**Recognition of a DUF1934 Domain-Containing Protein by a Nanobody**

The target is a DUF1934 domain-containing protein from Fusobacteriota, and the binder is a nanobody; residues are numbered sequentially along each chain. Every structure and every verdict below is a computed prediction of interface quality, and no experiment stands behind any of them.

Target sequence: MKLRVKTTDSFGENYDKTFEATKEESNVGIKYTYSDEHAKVRIFILKDKIQIIRDGDIRSNKLLKENQKTSFAYKASYMSRNFEIFTKSLTIVDKKISAVYSIFEEDEILNELTLDIIEL

Starting binder sequence: QVQLVETGGGSVQAGDSLTLSCAASERIFGFLFLGWYRQVPGKEREPVAALDTRTGTTNYADSVEGRFTISRDNAKNTMYLRMSSLKPEDTAVYYCAADNVFSSDGSYPYWGQGTQVTVSS

A model of the two together, with the target as the first chain:
């Protein structure tokens, strides 16, 4: 199936790509799996949260939950960091997931992002 | 879009020094992680050096520690890899990377196109 992933951030970067993805459905939620040029990506859509895992040269794990502070783990071969996420809004409607969130370290905002994940 | 261009590669003798440069087309402010990777044909790309732009902390692969130094010049939008005491094992295509680790859930770091370093015995 085809999955469109769109993001914007506070640095003016825009990302809009469509992937051939595998969709797995269960009683607990939806899992999308695809690969881009640098990583295998798994997106877990759960009742009230989204988890995004990138597995490549750089590995990352983001958890998004509306109106809550959650974790963002970032790992490279010789470096790792843990950041915090605050999700202002998280909407799961039909075949579209939308989120607006900020990333922090020690109370400093490092980026603000929008994310849309769309089944085509 | 930020574009990265590596320069300074070439052919040298074992024991020589070489400095690679990675110029960015736009300001790389807000990038948390700057790094250098290398790839030998037929092998996986491997990390060489990393710079945390918030703390100034540097990390190196064991094989290059004490010989290589990563640095940055913010005014020139340029990062560097100073390589000294070069060995034939350092022969590879070297890539710079700039990672705004937060930019998107479907994106990845910006990469340069690579520069060849060849070290002869």
């Amino acid at each position: 199936m085809k999955l469109r992933v769109k993001t914007t951030d506070s640095f003016g970067e825009n990302y809009d790509k469509t992937f051939e993805a595998t969709k797995e459905e269960s009683n607990v939620g939806i899992k999308y799996t695809y690969s881009d040029e640098h990583a295998k990506v798994r997106i877990f859509i759960l009742k009230d949260k989204i988890q995004i895992i990138r597995d490549g040269d750089i590995r990352s794990n983001k958890l998004l939950k509306e109106n809550q502070k959650t974790s963002f783990a970032y790992k490279a071969s010789y470096m790792s960091r843990n950041f915090e996420i605050f999700t202002k809004s998280l909407t799961i409607v039909d075949k579209k997931i939308s989120a607006v969130y900020s990333i922090f370290e020690e109370d400093e905002i490092l980026n603000e992002l929008t994310l849309d994940i769309i089944e085509l | 879009q930020v574009q990265l261009v590596e320069t300074g590669g070439g052919s040298v003798q074992a024991g020589d020094s070489l400095t690679l440069s990675c110029a960015a087309s736009e300001r790389i402010f807000g990038f948390l992680f700057l790094g250098w990777y290398r790839q030998v044909p037929g092998k996986e790309r491997e990390p060489v050096a990393a710079l945390d732009t918030r703390t100034g902390t540097t990390n190196y692969a064991d094989s290059v520690e004490g010989r290589f130094t990563i640095s940055r010049d913010n005014a020139k939008n340029t990062m560097y890899l100073r390589m000294s005491s070069l060995k034939p094992e350092d022969t590879a295509v070297y890539y710079c990377a700039a990672d705004n680790v937060f930019s998107s859930d479907g994106s990845y770091p910006y990469w340069g196109q690579g520069t060849q370093v060849t070290v002869s015995s």

The first mutant carries G30R + F33Y + Y108I. Verdict: a better binder, by prediction, and all three swaps enter the working design. In the first CDR, binder Gly30 only grazes target Phe11, whereas Arg30 lies against it. Phe33 touches Met79 of the target, and Tyr33 touches both Met79 and Ala76. In the third CDR, residue 108 trades target His38 for Ile58, a plausible match for a greasy isoleucine. The whole pose also shifts, moving binder Phe102 off target Ile103, Leu110 and Asn111 and towards Asp9 and Glu13. Since the swaps arrive together, none can claim the gain.

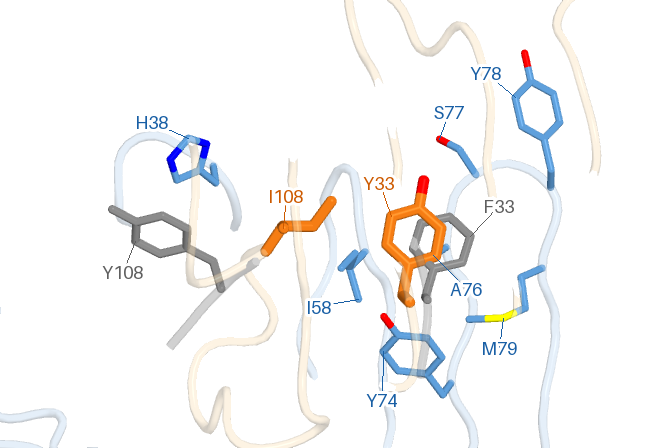
F33Y and Y108I beside target residues His38, Ile58, Ala76 and Met79, with the old side chains in gray, the new ones in orange and the target's residues in blue. Throughout, dashed lines are the polar contacts of just the one model drawn; the text counts only contacts that most of the models share.

Next comes D105E, in the third CDR. Due to this swap, the interaction is predicted to be neither reinforced nor undermined, and Asp105 stays. In the working design, Asp105 rests on target Tyr15 and forms a salt bridge with Arg54, though target Asp36, of like charge, is close by. Glu105 keeps Tyr15 but meets Arg54 through a backbone hydrogen bond instead. Phe102 swings back to Leu110 and Asn111, leaving Asp9, Glu13 and Tyr15. The two acids differ only in length, and the exchanged contacts may roughly cancel.

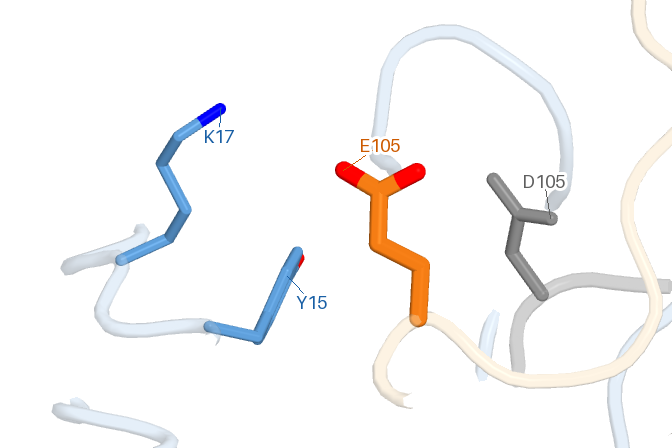
D105E near target residues Tyr15 and Lys17, with the old binder laid onto the new pose.

The third mutant combines D52R + R54Y + Y110W. With these swaps applied, contact with the target should weaken severely, and the working design stands. Before the change, binder Asp52 pairs with target Arg81 and touches Met79. Binder Arg54 pairs with Glu105 and Glu108 and also lies on Leu110, while Tyr110 hydrogen-bonds to Glu13. In the mutant, the model cannot place any of the three new side chains reliably. One likely factor is charge: Arg52 would bring a positive group towards Arg81, and Tyr54 gives up the positive charge that answers two glutamates. The swaps are not separated, so their shares are unknown.

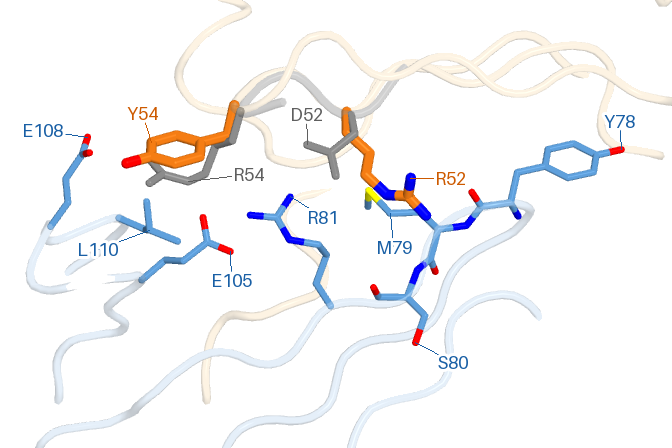
R54Y and D52R laid onto the earlier pose, near target residues Met79, Arg81, Glu105, Glu108 and Leu110.

N100K is a single swap in the third CDR. With it engineered in, the target is expected to find the binder a looser partner, and Asn100 is kept. Asn100 makes only marginal contact with target Asp9, Glu13 and Asn111. Lys100 gains salt bridges to Asp9 and Glu13 and lies against Phe11, which looks attractive on paper. Elsewhere, however, Arg54 leaves Leu110, Phe102 leaves Tyr15 and Ile108 leaves Ile58. The new charge pairs perhaps fail to repay those losses.

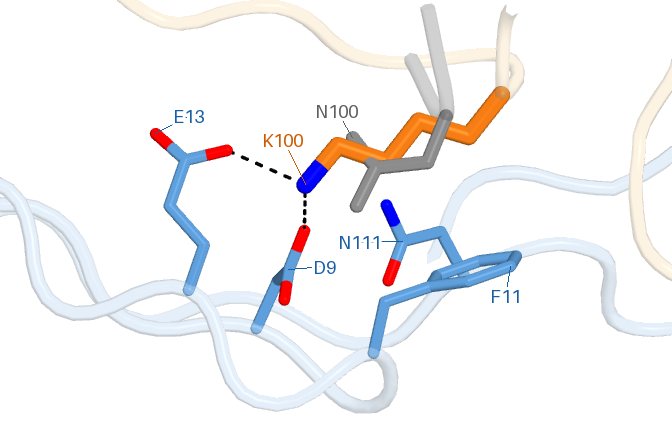
N100K near target residues Asp9, Phe11, Glu13 and Asn111.

P109L follows, near the end of the third CDR. The mutant's engagement with the target likely intensifies, and by a large margin, so Leu109 joins the working design. Pro109 has no lasting contact with the target; Leu109 settles on Asp57 and Ile58. The pose shifts again, and Phe102 now lies among Phe83, Ile103 and Leu110 rather than against Asp9, Glu13 and Tyr15. A plausible reading is that both residues now bury greasy surface against greasy surface.

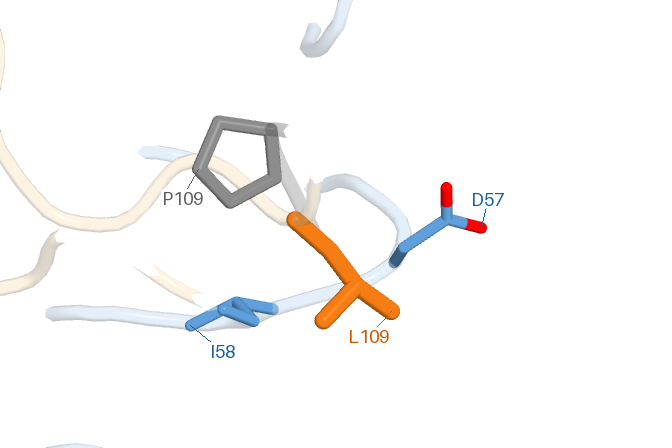
P109L near target residues Asp57 and Ile58, with the old binder laid onto the new pose.

The next mutant joins Y33H + F102Y + S107F. Verdict: a far poorer binder, by prediction, and none of the swaps is kept. In the working design, Tyr33 touches Ala76 and Met79 and its side chain hydrogen-bonds to the backbone of target Ser77. Phe102 sits among Phe83, Ile103 and Leu110, with its own backbone bonded to Asn111. Ser107 touches Ile58 and hydrogen-bonds to Ser60. None of the replacements receives a trustworthy position, so the contacts cannot say which swap does the damage. Adding a polar hydroxyl to Phe102, amid hydrophobic neighbors, is one possible contributor.

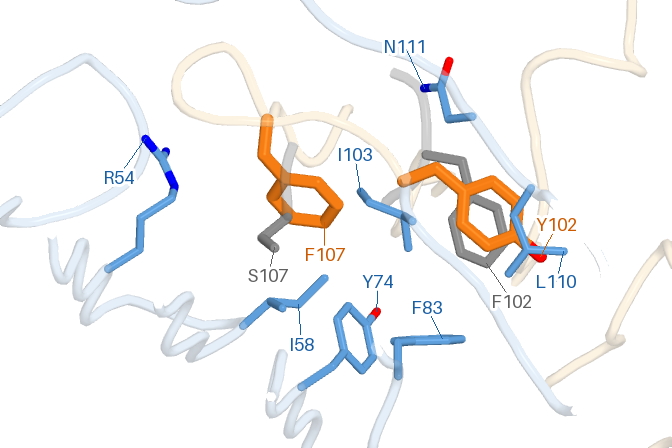
F102Y and S107F near target residues Ile58, Phe83, Ile103, Leu110 and Asn111.

Another triple mutant, S104A + D105K + S107D, stays within the third CDR. Due to these swaps, the interaction is predicted to be reinforced, and all three are carried forward. Ala104 loses the serine side chain's hydrogen bond to target Thr7 but keeps its backbone bonds to Thr7 and Asp9. Lys105 still rests on Tyr15. Asp107 retains Ile58 and the hydrogen bond to Ser60, and adds contact with Phe72 and a salt bridge to Lys62. That new pairing of opposite charges is an appealing explanation, but the three swaps are untested apart.

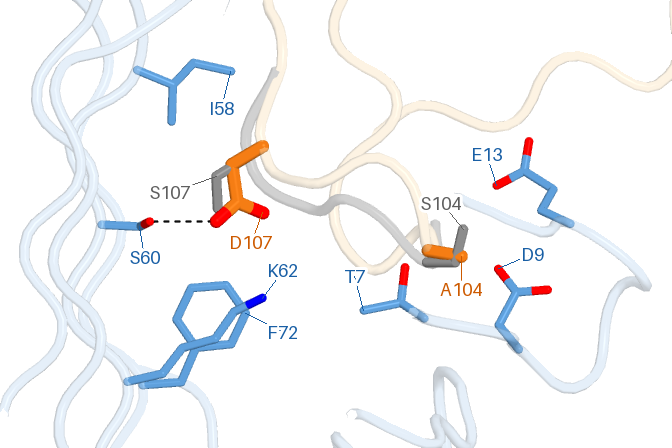
S104A and S107D near target residues Thr7, Asp9, Ser60, Lys62 and Phe72.

D99E + F102Y + A104L is the next combination. When it is applied, contact with the target should weaken drastically, and the working design is unchanged. Glu99 still touches target Ile58 and Tyr74 but loses Asp99's hydrogen bond to Tyr74. Tyr102 gives up Phe83 and Ile103, keeps Leu110 and picks up Phe11. Leu104 reaches Asn14 and Tyr15, yet both of its backbone hydrogen bonds, to Thr7 and Asp9, disappear. The bulkier leucine may disturb that backbone pairing, though no single swap can be blamed.

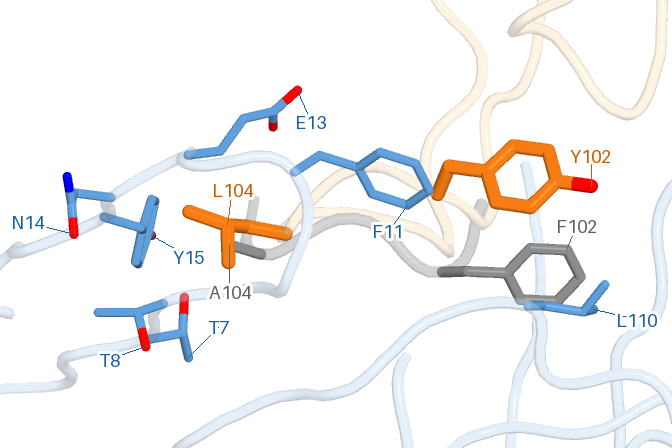
A104L and F102Y near target residues Thr7, Phe11, Asn14, Tyr15 and Leu110.

V101P changes one residue of the third CDR. With proline in place, the target is expected to find the binder a tighter partner, and Pro101 is kept. Both side chains touch the same target residues, Phe72 and Tyr74, so the local contacts do not explain the gain. Nearby, Lys105 forms a salt bridge with Glu13, and Asp107 gains a backbone hydrogen bond to Arg54. Against that, Arg30 leaves Phe11, Ser103 loses Glu13 and Ala104 loses its backbone bond to Thr7. The new charge pair at Lys105 may tip the balance.

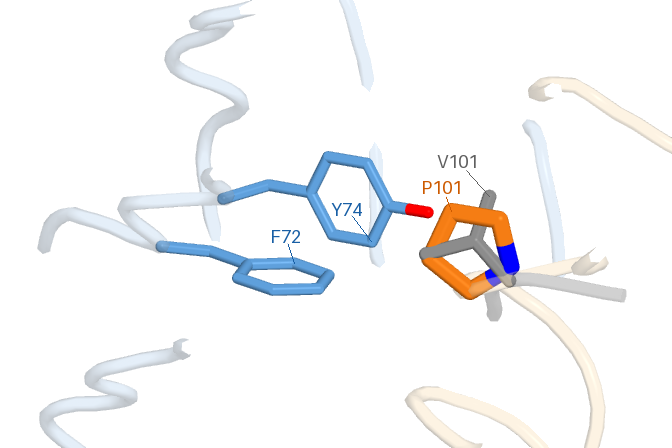
V101P near target residues Phe72 and Tyr74.

D107L tests one of the swaps already adopted. The mutant's engagement with the target likely remains steady, and Asp107 stays in place. Leu107 gives up the salt bridge to target Lys62 and the hydrogen bond to Ser60. It keeps its backbone bond to Arg54 and its contacts with Ile58, Ser60 and Phe72, and adds Tyr74. Extra hydrophobic contact perhaps offsets the lost charge pairing.

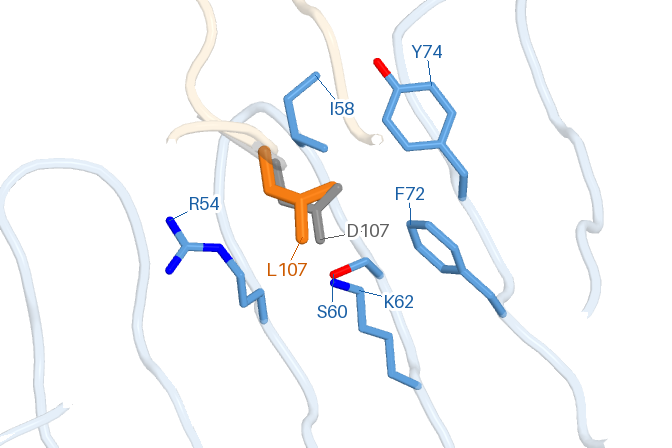
D107L near target residues Arg54, Ile58, Ser60, Lys62, Phe72 and Tyr74.

N59F moves to the second CDR. Verdict: a poorer binder, by prediction, so Asn59 remains. The asparagine side chain hydrogen-bonds to the backbone of target Tyr78 and also touches that residue. Phe59 still covers Tyr78 and adds Met79, but it cannot form the hydrogen bond. Tyr33 also loses its bond to Ser77, and Asp107 its contacts with Ser60 and Phe72. Lost polar pairing is the likeliest reason.

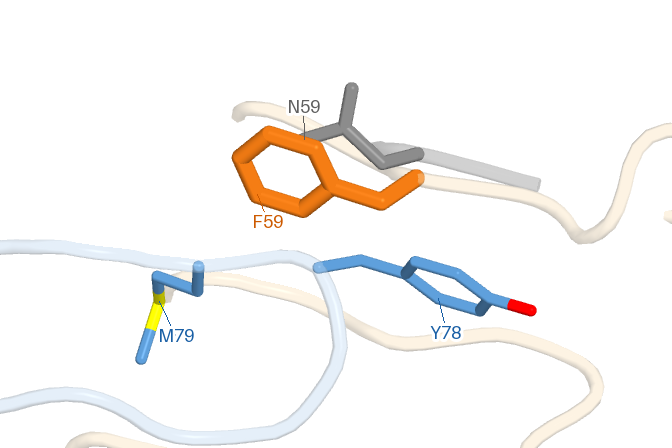
N59F near target residues Tyr78 and Met79.

Y33W returns to the first CDR. Due to this swap, the interaction is predicted to be badly undermined, and Tyr33 is retained. Trp33 still touches target Ala76 and Met79, but the hydrogen bond to the backbone of Ser77 is gone. Tryptophan is larger and lacks tyrosine's hydroxyl, which probably matters here.

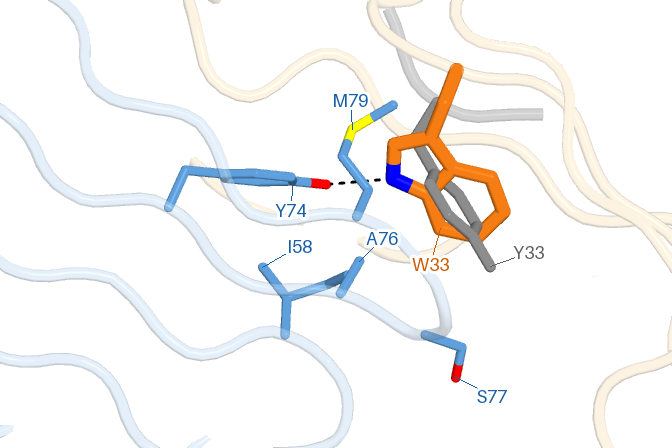
Y33W near target residues Ala76, Ser77 and Met79.

F102L replaces an aromatic side chain of the third CDR with an aliphatic one. When it is applied, contact with the target should weaken greatly, and Phe102 stays. Leu102 keeps every partner on the target: Phe83, Ile103, Leu110 and the backbone bond to Asn111. Elsewhere, Tyr33 loses its bond to Ser77 and Leu32 leaves Met79. The list of contacts hardly accounts for so large a fall; the smaller, ring-free side chain may simply fill the site less well.

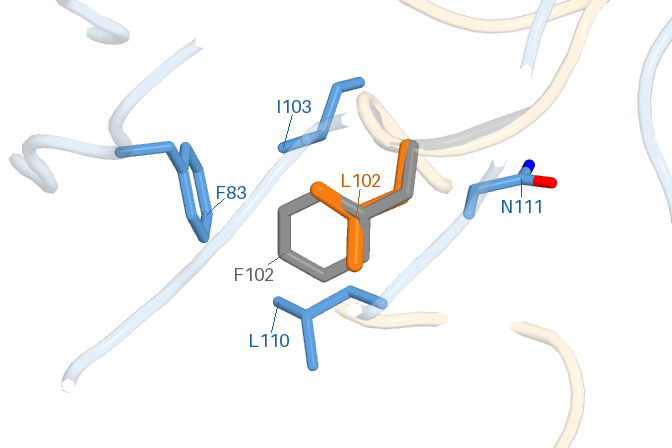
F102L near target residues Phe83, Ile103, Leu110 and Asn111.

Y33N + D99L + P101A come as a set. With all three engineered in, the target is expected to find the binder a much looser partner, and none is adopted. Asn33 retains Met79 but loses Ala76 and the bond to Ser77. Leu99 adds Met79 yet drops the hydrogen bond to Tyr74, and Ala101 touches Tyr74 but no longer Phe72. Lost polar bonds and reduced bulk probably both contribute, in proportions this mutant cannot reveal.

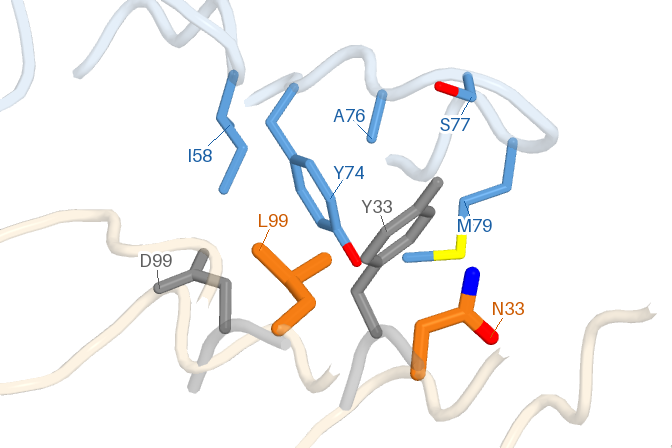
Y33N and D99L near target residues Ile58, Tyr74, Ala76, Ser77 and Met79.

D52I is a single swap in the second CDR. The mutant's engagement with the target likely fades sharply, and Asp52 is kept. Ile52 still touches target Met79 but has no charge to offer Arg81, so the salt bridge vanishes. Tyr33 also loses Ala76 and its bond to Ser77. The missing charge pair is the simplest explanation.

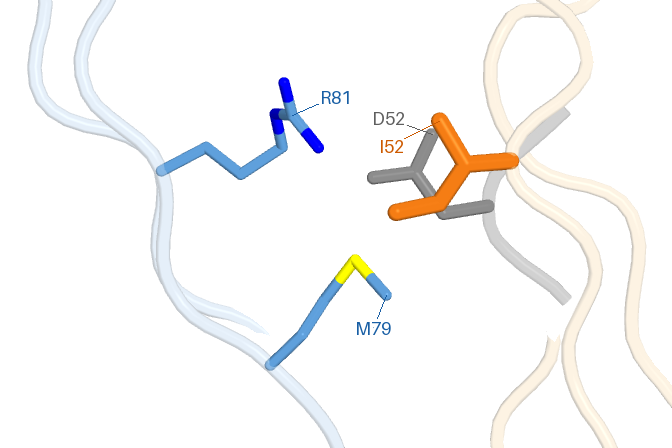
D52I near target residues Met79 and Arg81.

The best design overall is therefore the one that V101P completes. It carries G30R, F33Y, V101P, S104A, D105K, S107D, Y108I and P109L, and it is predicted to be far better than the starting binder.

Final binder sequence: QVQLVETGGGSVQAGDSLTLSCAASERIFRFLYLGWYRQVPGKEREPVAALDTRTGTTNYADSVEGRFTISRDNAKNTMYLRMSSLKPEDTAVYYCAADNPFSAKGDILYWGQGTQVTVSS

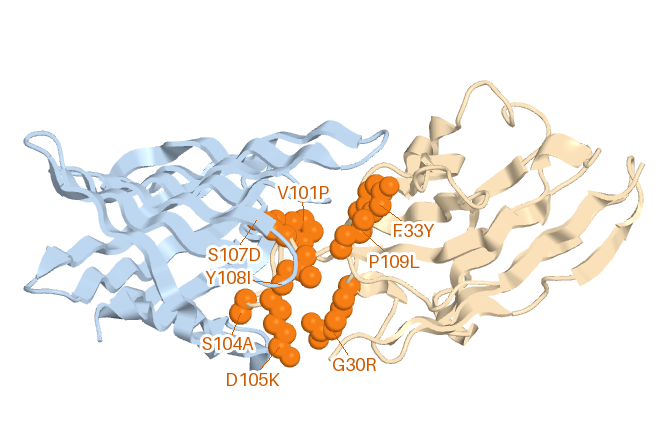
The whole final complex, with the target in pale blue, the binder in pale orange and the side chains that differ from the start shown as orange spheres.

Taken together, the predictions favor a binder that meets this target with a few greasy anchors framed by matched charges and polar bonds. Position 102 favors phenylalanine against Phe83, Ile103 and Leu110: leucine alone is costly, and tyrosine appears only in failing combinations. Position 33 favors tyrosine, which reaches Ala76, Met79 and the backbone of Ser77; tryptophan alone is costly, and histidine and asparagine fail in company. Position 52 favors an acid facing Arg81, and position 59 a polar asparagine bonded to the backbone of Tyr78. Leucine at 109, against Asp57 and Ile58, is the clearest single gain, and proline at 101 also helps, for reasons the contacts leave open.

Other lessons are softer. Arg54, facing Glu105 and Glu108, and Asp99, bonded to Tyr74, look valuable, but their replacements were tried only alongside other swaps. The same caution covers Arg30, Ile108, a small residue at 104 and lysine at 105 near Glu13. Position 107 tolerates either aspartate, paired with Lys62, or leucine. What the predictions advise against is putting a greasy side chain where a charge or hydrogen bond is at work, as at 52 and 59, or adding charge for its own sake, as with lysine at 100.